# A nanobody against a TIGR00725 family protein

## The starting interface

The starting design is a nanobody that lays its CDR loops and part of its framework across a largely hydrophobic surface of a TIGR00725 family protein, or possibly one domain of it. All structures and effects described here are predictions, with no binding measurements behind them.

Target sequence: MRKVIVSIIGPSQPSKEVAETAYQVGKLVGARGWVLLSGGRTGVAEWASRGAKESGGLTVGVLPEATPESANPYIDIAIPSGMHEARNFIVVNAADAVIAIGTSFGTISEMAMALRIGKFMVGLHIPKPFILPVREVDSPEEAVSIVAEYLEGRKR

Starting nanobody: QVQLQESGGGLVQAGGSLRLSCAASEHIPGLAAVGWFRQAPGKEREFVAAIFLIFGDKYYADSVKGRFTISRDNAKRTQYLQMSSLKPEDTAVYYCAAQAFTTYYGSEELLSYWGQGTQVTVSS

The predicted pose of the binder on its target:
């Protein structure tokens, strides 16, 4: 069985509360031994990657640029795509599950991609009401627990 | 001041059809999605249908899939909800919605625009 990949999507310039949530989600993902995948840059991606590394998890970033230098310092494996915004589909498509944390124009586009291809996704810090039908949860622990339940069901 | 104006609500028998319209008074910068929500008495406002404008993908609540169709005429800044096979459970105030993103102190902020609502009543 290949390693479980959980992709984290969220704003590049999050509020303090959203950033803290990303960090806590990252810690929980890393503690589960899941690979944490992100766009590898700033904001939610950076905070979640930091959390995962502090829990001994593996972090992967799929970067928009053609070189790895823009990766945040918490990325173990930087994949320079050179695809700019189009690389967001790779981040979403590679996931076994997606956790969205906060919203922005970029993040709503990634949510739409996840919905379009049928990826399992939960969201934290989703404005209520939100116009896309994202499953909302109230805590990092709930998000990771629901992902774990989903992934266990897939293994049967 | 962007104004959303619903029309087309009313009373209809179960099994019937109704078409809601919602027009925006002017262009909405940063518009990402348009859609419909509904609220029955004593309940929270719930999602019905949406169009994500960048991809054109349409989304529906499970309770309305196969019965409702959302569409949009961008030139008229108008979205529509075609409701068919209506059930008493569909009785609610229907709100059209538009959600856009704007930049505020370096971070993107969600702006929501709502109509005043139009009553749909499905009699058994």
């Amino acid at each position: 069985m290949r390693k479980v990949i959980v992709s984290i999507i969220g704003p590049s310039q999050p509020s303090k509360e959203v950033a803290e949530t990303a960090y806590q989600v990252g810690k929980l993902v890393g503690a589960r031994g899941w690979v944490l995948l992100s766009g590898g840059r700033t904001g939610v991606a950076e905070w979640a990657s930091r959390g995962a590394k502090e829990s001994g998890g593996l972090t992967v970033g799929v970067l928009p640029e053609a070189t790895p230098e823009s990766a945040n310092p918490y990325i173990d494996i930087a994949i320079p795509s050179g695809m700019h915004e189009a690389r967001n589909f790779i981040v979403v498509n590679a996931a076994d599950a997606v956790i969205a944390i906060g919203t922005s124009f970029g993040t709503i586009s990634e949510m739409a991609m996840a919905l379009r291809i049928g990826k399992f996704m939960v969201g934290l810090h989703i404005p209520k009401p939100f116009i896309l039908p994202v499953r909302e949860v109230d805590s990092p622990e709930e998000a990771v627990s629901i992902v774990a339940e989903y992934l266990e069901g897939r293994k049967r | 001041q962007v104004q959303l104006q619903e029309s087309g609500g009313g009373l209809v028998q179960a099994g019937g059809s109704l078409r809601l319209s919602c027009a925006a008074s002017e262009h909405i910068p940063g518009l990402a999605a348009v859609g419909w929500f509904r609220q029955a008495p004593g309940k929270e406002r719930e999602f019905v249908a949406a169009i994500f404008l960048i991809f054109g993908d349409k989304y529906y609540a499970d309770s309305v899939k196969g019965r409702f169709t959302i569409s949009r005429d961008n030139a008229k800044r108008t979205q529509y909800l075609q409701m068919s096979s209506l059930k008493p459970e569909d009785t609610a105030v229907y709100y059209c919605a538009a959600q856009a993103f704007t930049t505020y102190y370096g971070s993107e902020e969600l702006l929501s625009y709502w109509g005043q609502g139009t009553q749909v009543t499905v009699s058994s």

Numbering is sequential along each chain and follows no antibody scheme. On the target's helical face, binder A32, I54 and F101 gather around target F105, while binder F52 and F55 cover the stretch from I108 to M113. Binder D57 forms a salt bridge with target R116. Nearby, the target loop from P127 to P133 rests against the nanobody, its I131 surrounded by binder A33, F37, F47, A50 and Q99.

Each variant is made from the current lead, the best design so far, and compared with it.

## The helical face and its neighbouring loop

The first variant, A32I with F55S, is predicted to be strongly deleterious. In the lead, A32 of CDR1 lies against target F105, and F55 of CDR2 against target M113. The variant has no reliable modelled placement. Isoleucine may crowd a space suited to alanine, and serine offers methionine little nonpolar surface, but their effects cannot be separated.

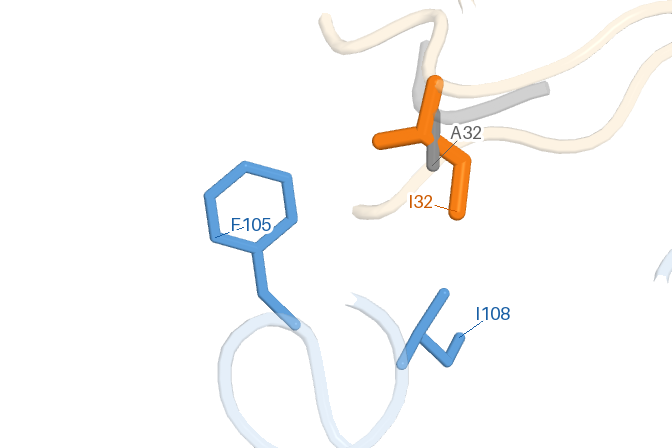
A32I beside target F105 and I108, with the old side chain gray, the new one orange and target residues blue. Dashes in these pictures mark polar contacts in a single prediction; the discussion ignores those that don't recur across predictions.

Pairing F101G with L110P in CDR3 is also predicted to be highly deleterious. Binder F101 spans target T103, S104, F105 and I108, while binder L110 meets target P127 and F130. Glycine removes the ring and proline constrains the backbone. Either could explain why the complex no longer takes a well-defined shape.

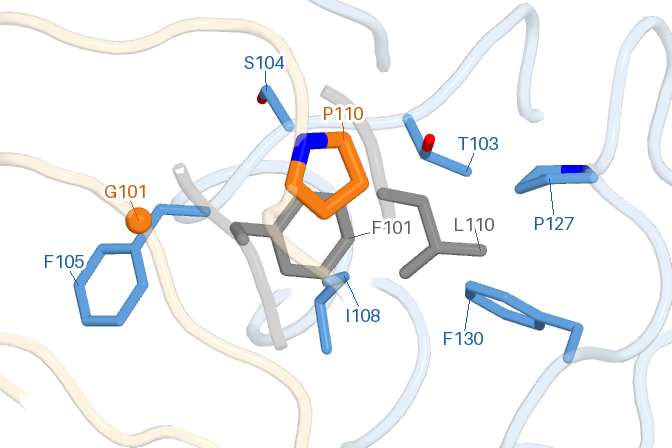
F101G and L110P with target T103, S104, F105, I108, P127 and F130.

For D57S with Q99E, the prediction is severely deleterious, and the binding geometry becomes uncertain. Serine lacks the charge that pairs binder D57 with target R116. Binder Q99 contacts target F130 and I131 and hydrogen-bonds to the backbone of P129 and I131. Glutamate keeps its shape but cannot donate a side-chain hydrogen bond, and its charge may be costly in such nonpolar surroundings.

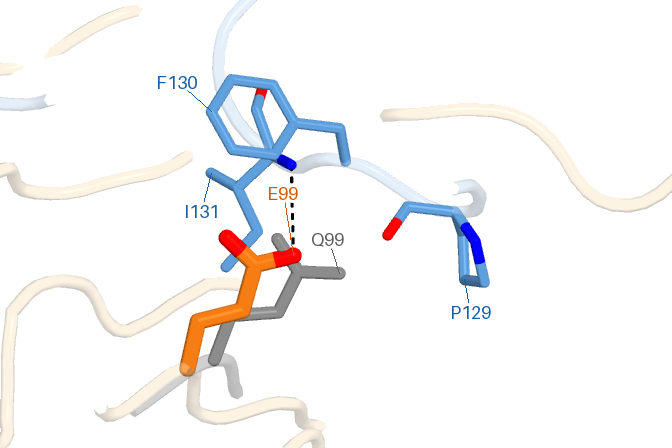
Q99E next to target P129, F130 and I131.

## The region around target A112 and the flank of CDR3

V34M with Y59M is predicted to be deleterious. Binder V34 only grazes target I131, whereas Y59 in CDR2 rests on target L115, L132 and P133. No dependable arrangement emerges for the variant. A flexible methionine may be a poor substitute for the flat ring, or the longer residue at 34 may disturb the nanobody's own packing.

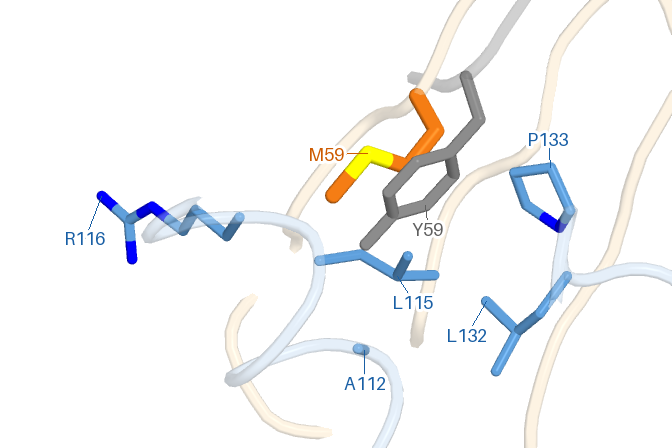
Y59M among target A112, L115, R116, L132 and P133.

A strongly deleterious effect is predicted for D57S with L111F. Binder L111, in CDR3, has no persistent contact with the target, so removing the charge opposite target R116 is the more obvious suspect. However, the variant cannot be placed with confidence, and a bulky ring at 111 might also reshape CDR3.

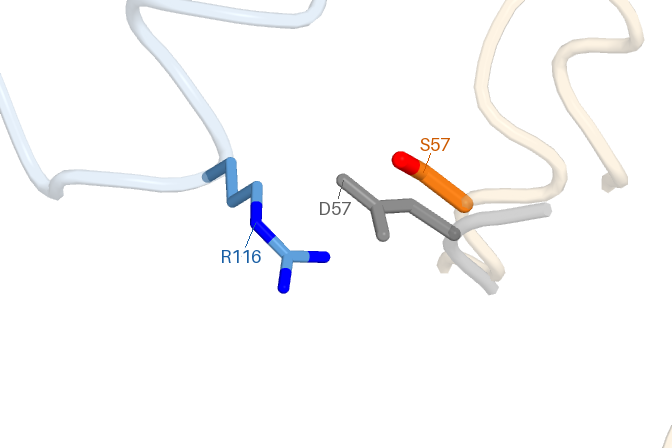
D57S opposite target R116.

L111I alone is predicted to be beneficial, and this variant becomes the current lead. Neither leucine nor isoleucine keeps a contact with the target, so direct contacts do not explain the gain. The β-branched side chain may favor a useful conformation of CDR3.

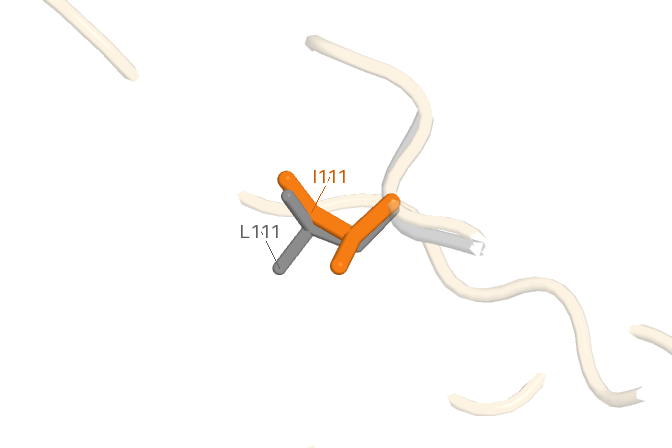
L111I, with no target residue close enough to be drawn.

Combining Y59F and F101V is predicted to be highly deleterious. In the current lead, binder Y59 also touches target A112 and hydrogen-bonds to its backbone, a bond phenylalanine cannot make. Valine at 101 remains hydrophobic but has much less reach across target T103, S104, F105 and I108. With no trustworthy model of the complex, this variant alone cannot show which loss matters.

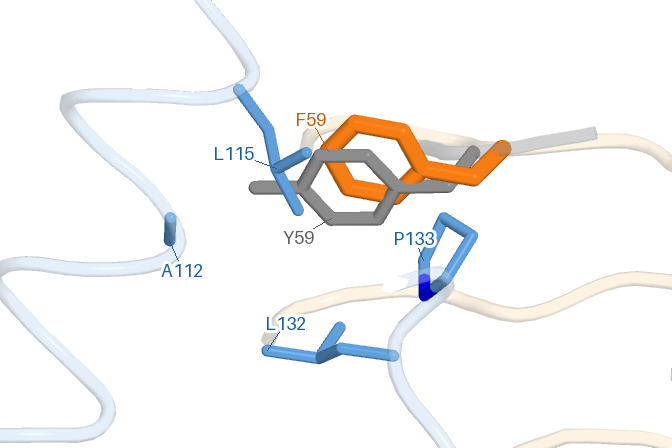
Y59F with target A112, L115, L132 and P133.

F52E with F55P, both in CDR2, is predicted to be severely deleterious and leaves the nanobody's position unresolved. In the lead, binder F52 covers target I108, S109 and A112, and binder F55 covers target A112 and M113. Replacing these rings with a carboxylate and a backbone-restricting proline probably spoils the fit to the helix.

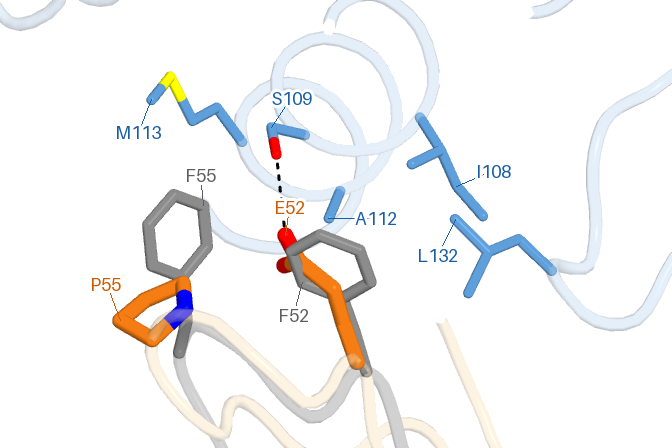
F52E and F55P facing target I108, S109, A112, M113 and L132.

Y59F together with S107R is predicted to be beneficial, and both changes pass into the current lead. Binder F59 gives up the hydrogen bond but stays against target A112, L115, L132 and P133, although binder F55 loses its contact with A112. In CDR3, S107 only brushes target Q13, whereas the longer R107 lies along Q13 and S15. Either change could supply the gain. Since Y59F is tolerated here, F101V becomes the likelier culprit in their earlier pairing.

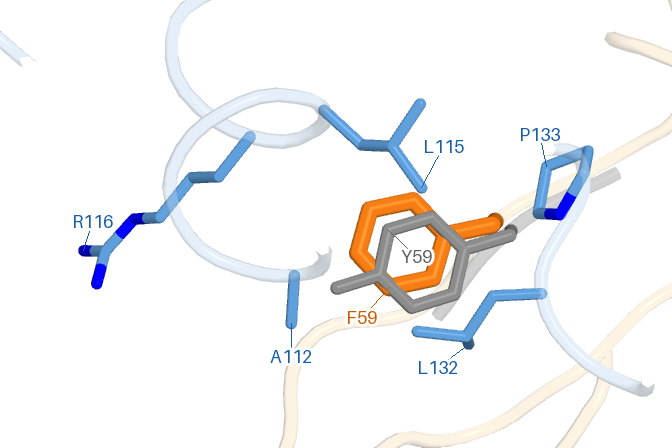
Y59F amid target A112, L115, R116, L132 and P133.

## Polar contacts and the surface around target I108

The prediction for D57S with Q99N is strongly deleterious. Binder S57 hardly reaches target R116, and the salt bridge is gone. N99, a methylene shorter than glutamine, keeps its packing and backbone hydrogen bond with target I131 but loses P129 and F130.

The surroundings shift too. Binder A97 now meets target I131, and binder S112 touches target P129 and hydrogen-bonds to its backbone. Meanwhile, binder F37 loses P129 and binder F47 loses I131. The new contacts apparently do not make up for those lost.

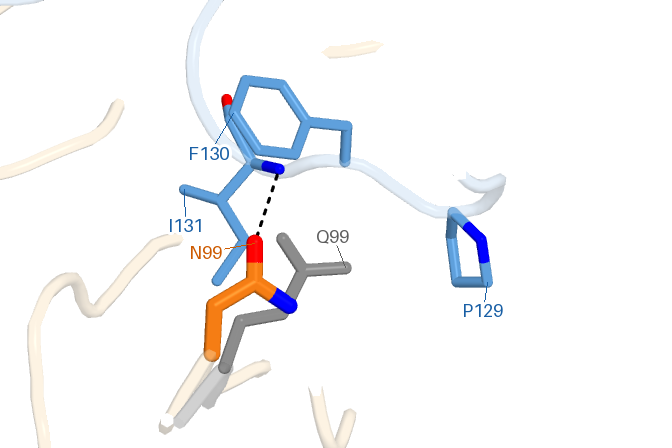
Q99N beside target P129, F130 and I131.

A32R with D57Q is likewise predicted to be highly deleterious, yielding no credible docked structure. Binder A32 now sits against both target F105 and I108, an unpromising site for a long, charged arginine. Glutamine at 57 could hydrogen-bond to target R116 but cannot form a salt bridge. Both changes may contribute.

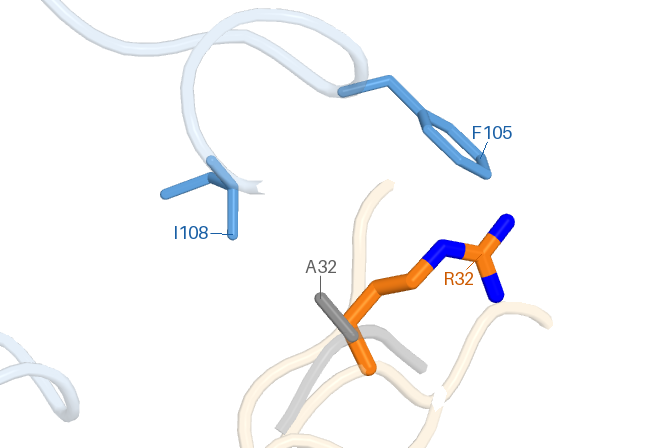
A32R against target F105 and I108.

On its own, F52D is predicted to be severely deleterious. This single change is enough to leave the complex without a settled geometry. A short, charged aspartate presumably cannot replace the ring's coverage of target I108, S109 and A112, and would be costly to shield from water there.

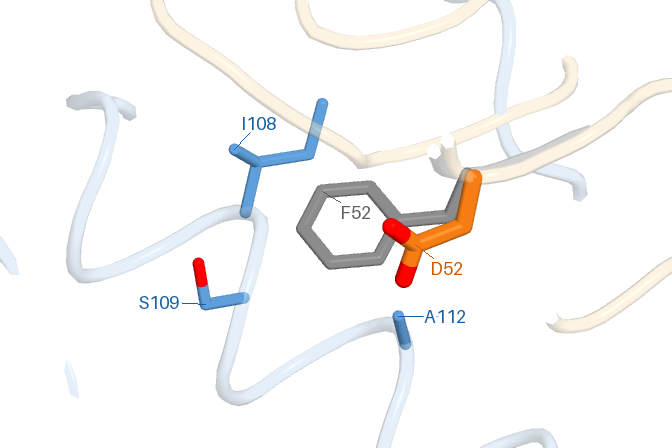
F52D, laid onto the earlier design's pose, with target I108, S109 and A112.

G35D with F52G is predicted to be strongly deleterious, again with no convincing placement. Glycine at 52 removes the ring without adding charge, so the result is consistent with a need for nonpolar bulk. It does not establish that need, because binder G35 lies just within reach of target I131, where aspartate could add both crowding and a buried charge.

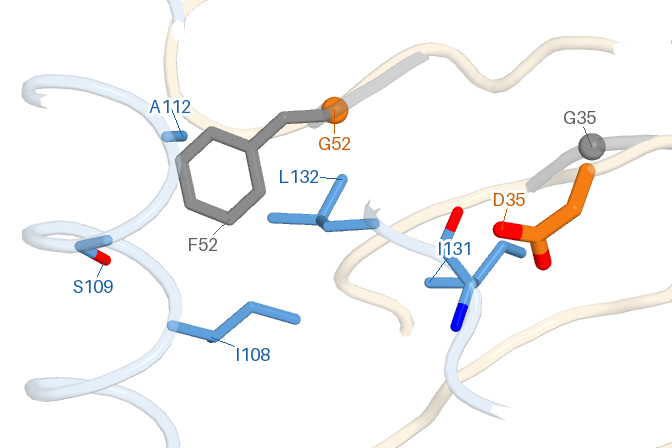
F52G and G35D, laid onto the earlier design's pose, with target I108, S109, A112, I131 and L132.

## The loop edges and position 59

L31G with G106S is predicted to be beneficial, and the current lead takes up both. Before and after, binder position 31 in CDR1 only skims target F105, and position 106 in CDR3 only skims target Q13. The contacts offer no explanation, though altered loop flexibility is a possibility.

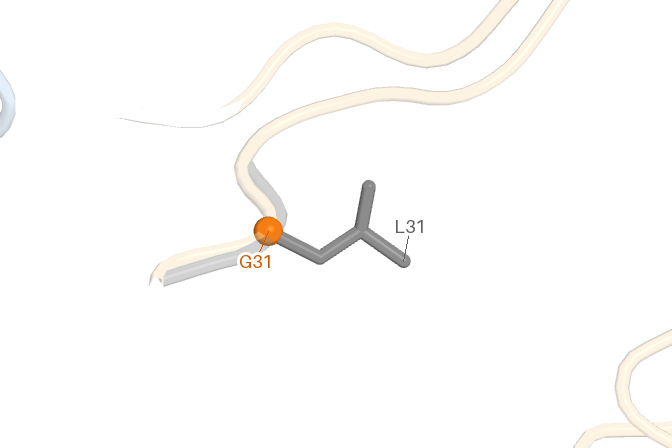
L31G, with no target residue near enough to be drawn.

The reversion F59Y is predicted to be strongly deleterious. Tyrosine regains the hydrogen bond to the backbone of target A112 and keeps its contacts with L115, L132 and P133, but no longer packs against A112. Elsewhere, binder A32 loses target F105 and binder R107 loses target S15. Accommodating the hydroxyl may shift the nanobody at a cost greater than the bond's worth. This isolated change shows that the predictions prefer phenylalanine in this background.

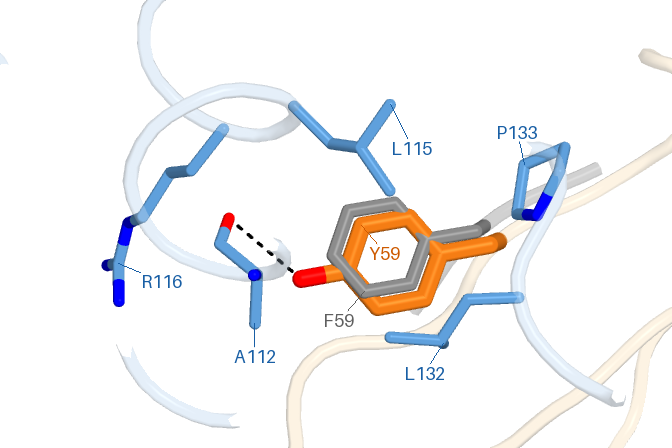
F59Y with target A112, L115, R116, L132 and P133.

## The assembled interface

The best design overall carries L31G, Y59F, G106S, S107R and L111I. It has a confidently modelled interface and is predicted to be a large improvement on the start.

Final nanobody: QVQLQESGGGLVQAGGSLRLSCAASEHIPGGAAVGWFRQAPGKEREFVAAIFLIFGDKFYADSVKGRFTISRDNAKRTQYLQMSSLKPEDTAVYYCAAQAFTTYYSREELISYWGQGTQVTVSS

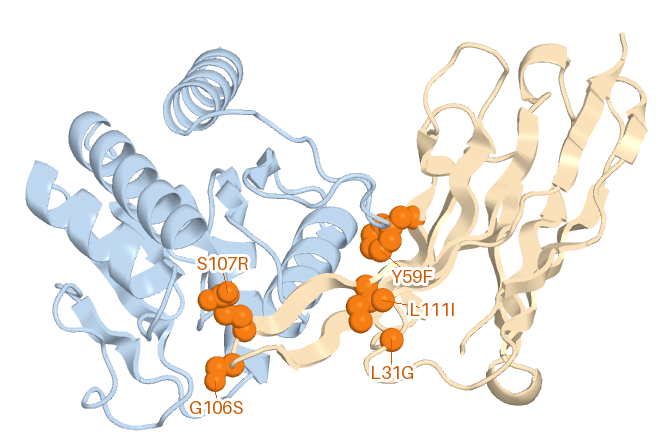
The whole final complex, with the target pale blue, the binder pale orange and side chains that differ from the start as orange spheres.

## What the target asks of a binder

The predictions favor aromatic side chains at binder positions 52, 55, 59 and 101, covering the target's helical face and adjoining loops. The evidence is most direct for F52 over aspartate and F59 over tyrosine. Small residues at 32 and 35 appear suited to the spaces beside target F105 and I131. Binder F37, F47, L110 and W114 provide nonpolar support for the target's P127–P133 loop, although only L110 is varied.

Among polar residues, the predictions favor an acid at binder 57 opposite target R116 and a glutamine at 99 that reaches the loop backbone, with the caveat that neither is changed alone. Binder R107 extends the interface to target Q13, P14 and S15.

The changes to avoid are those that strip away the aromatic rings, put charge against hydrophobic patches or break the salt bridge. Predicted gains come instead from keeping that core, omitting the hydroxyl at 59 and adjusting the periphery of the binder's loops.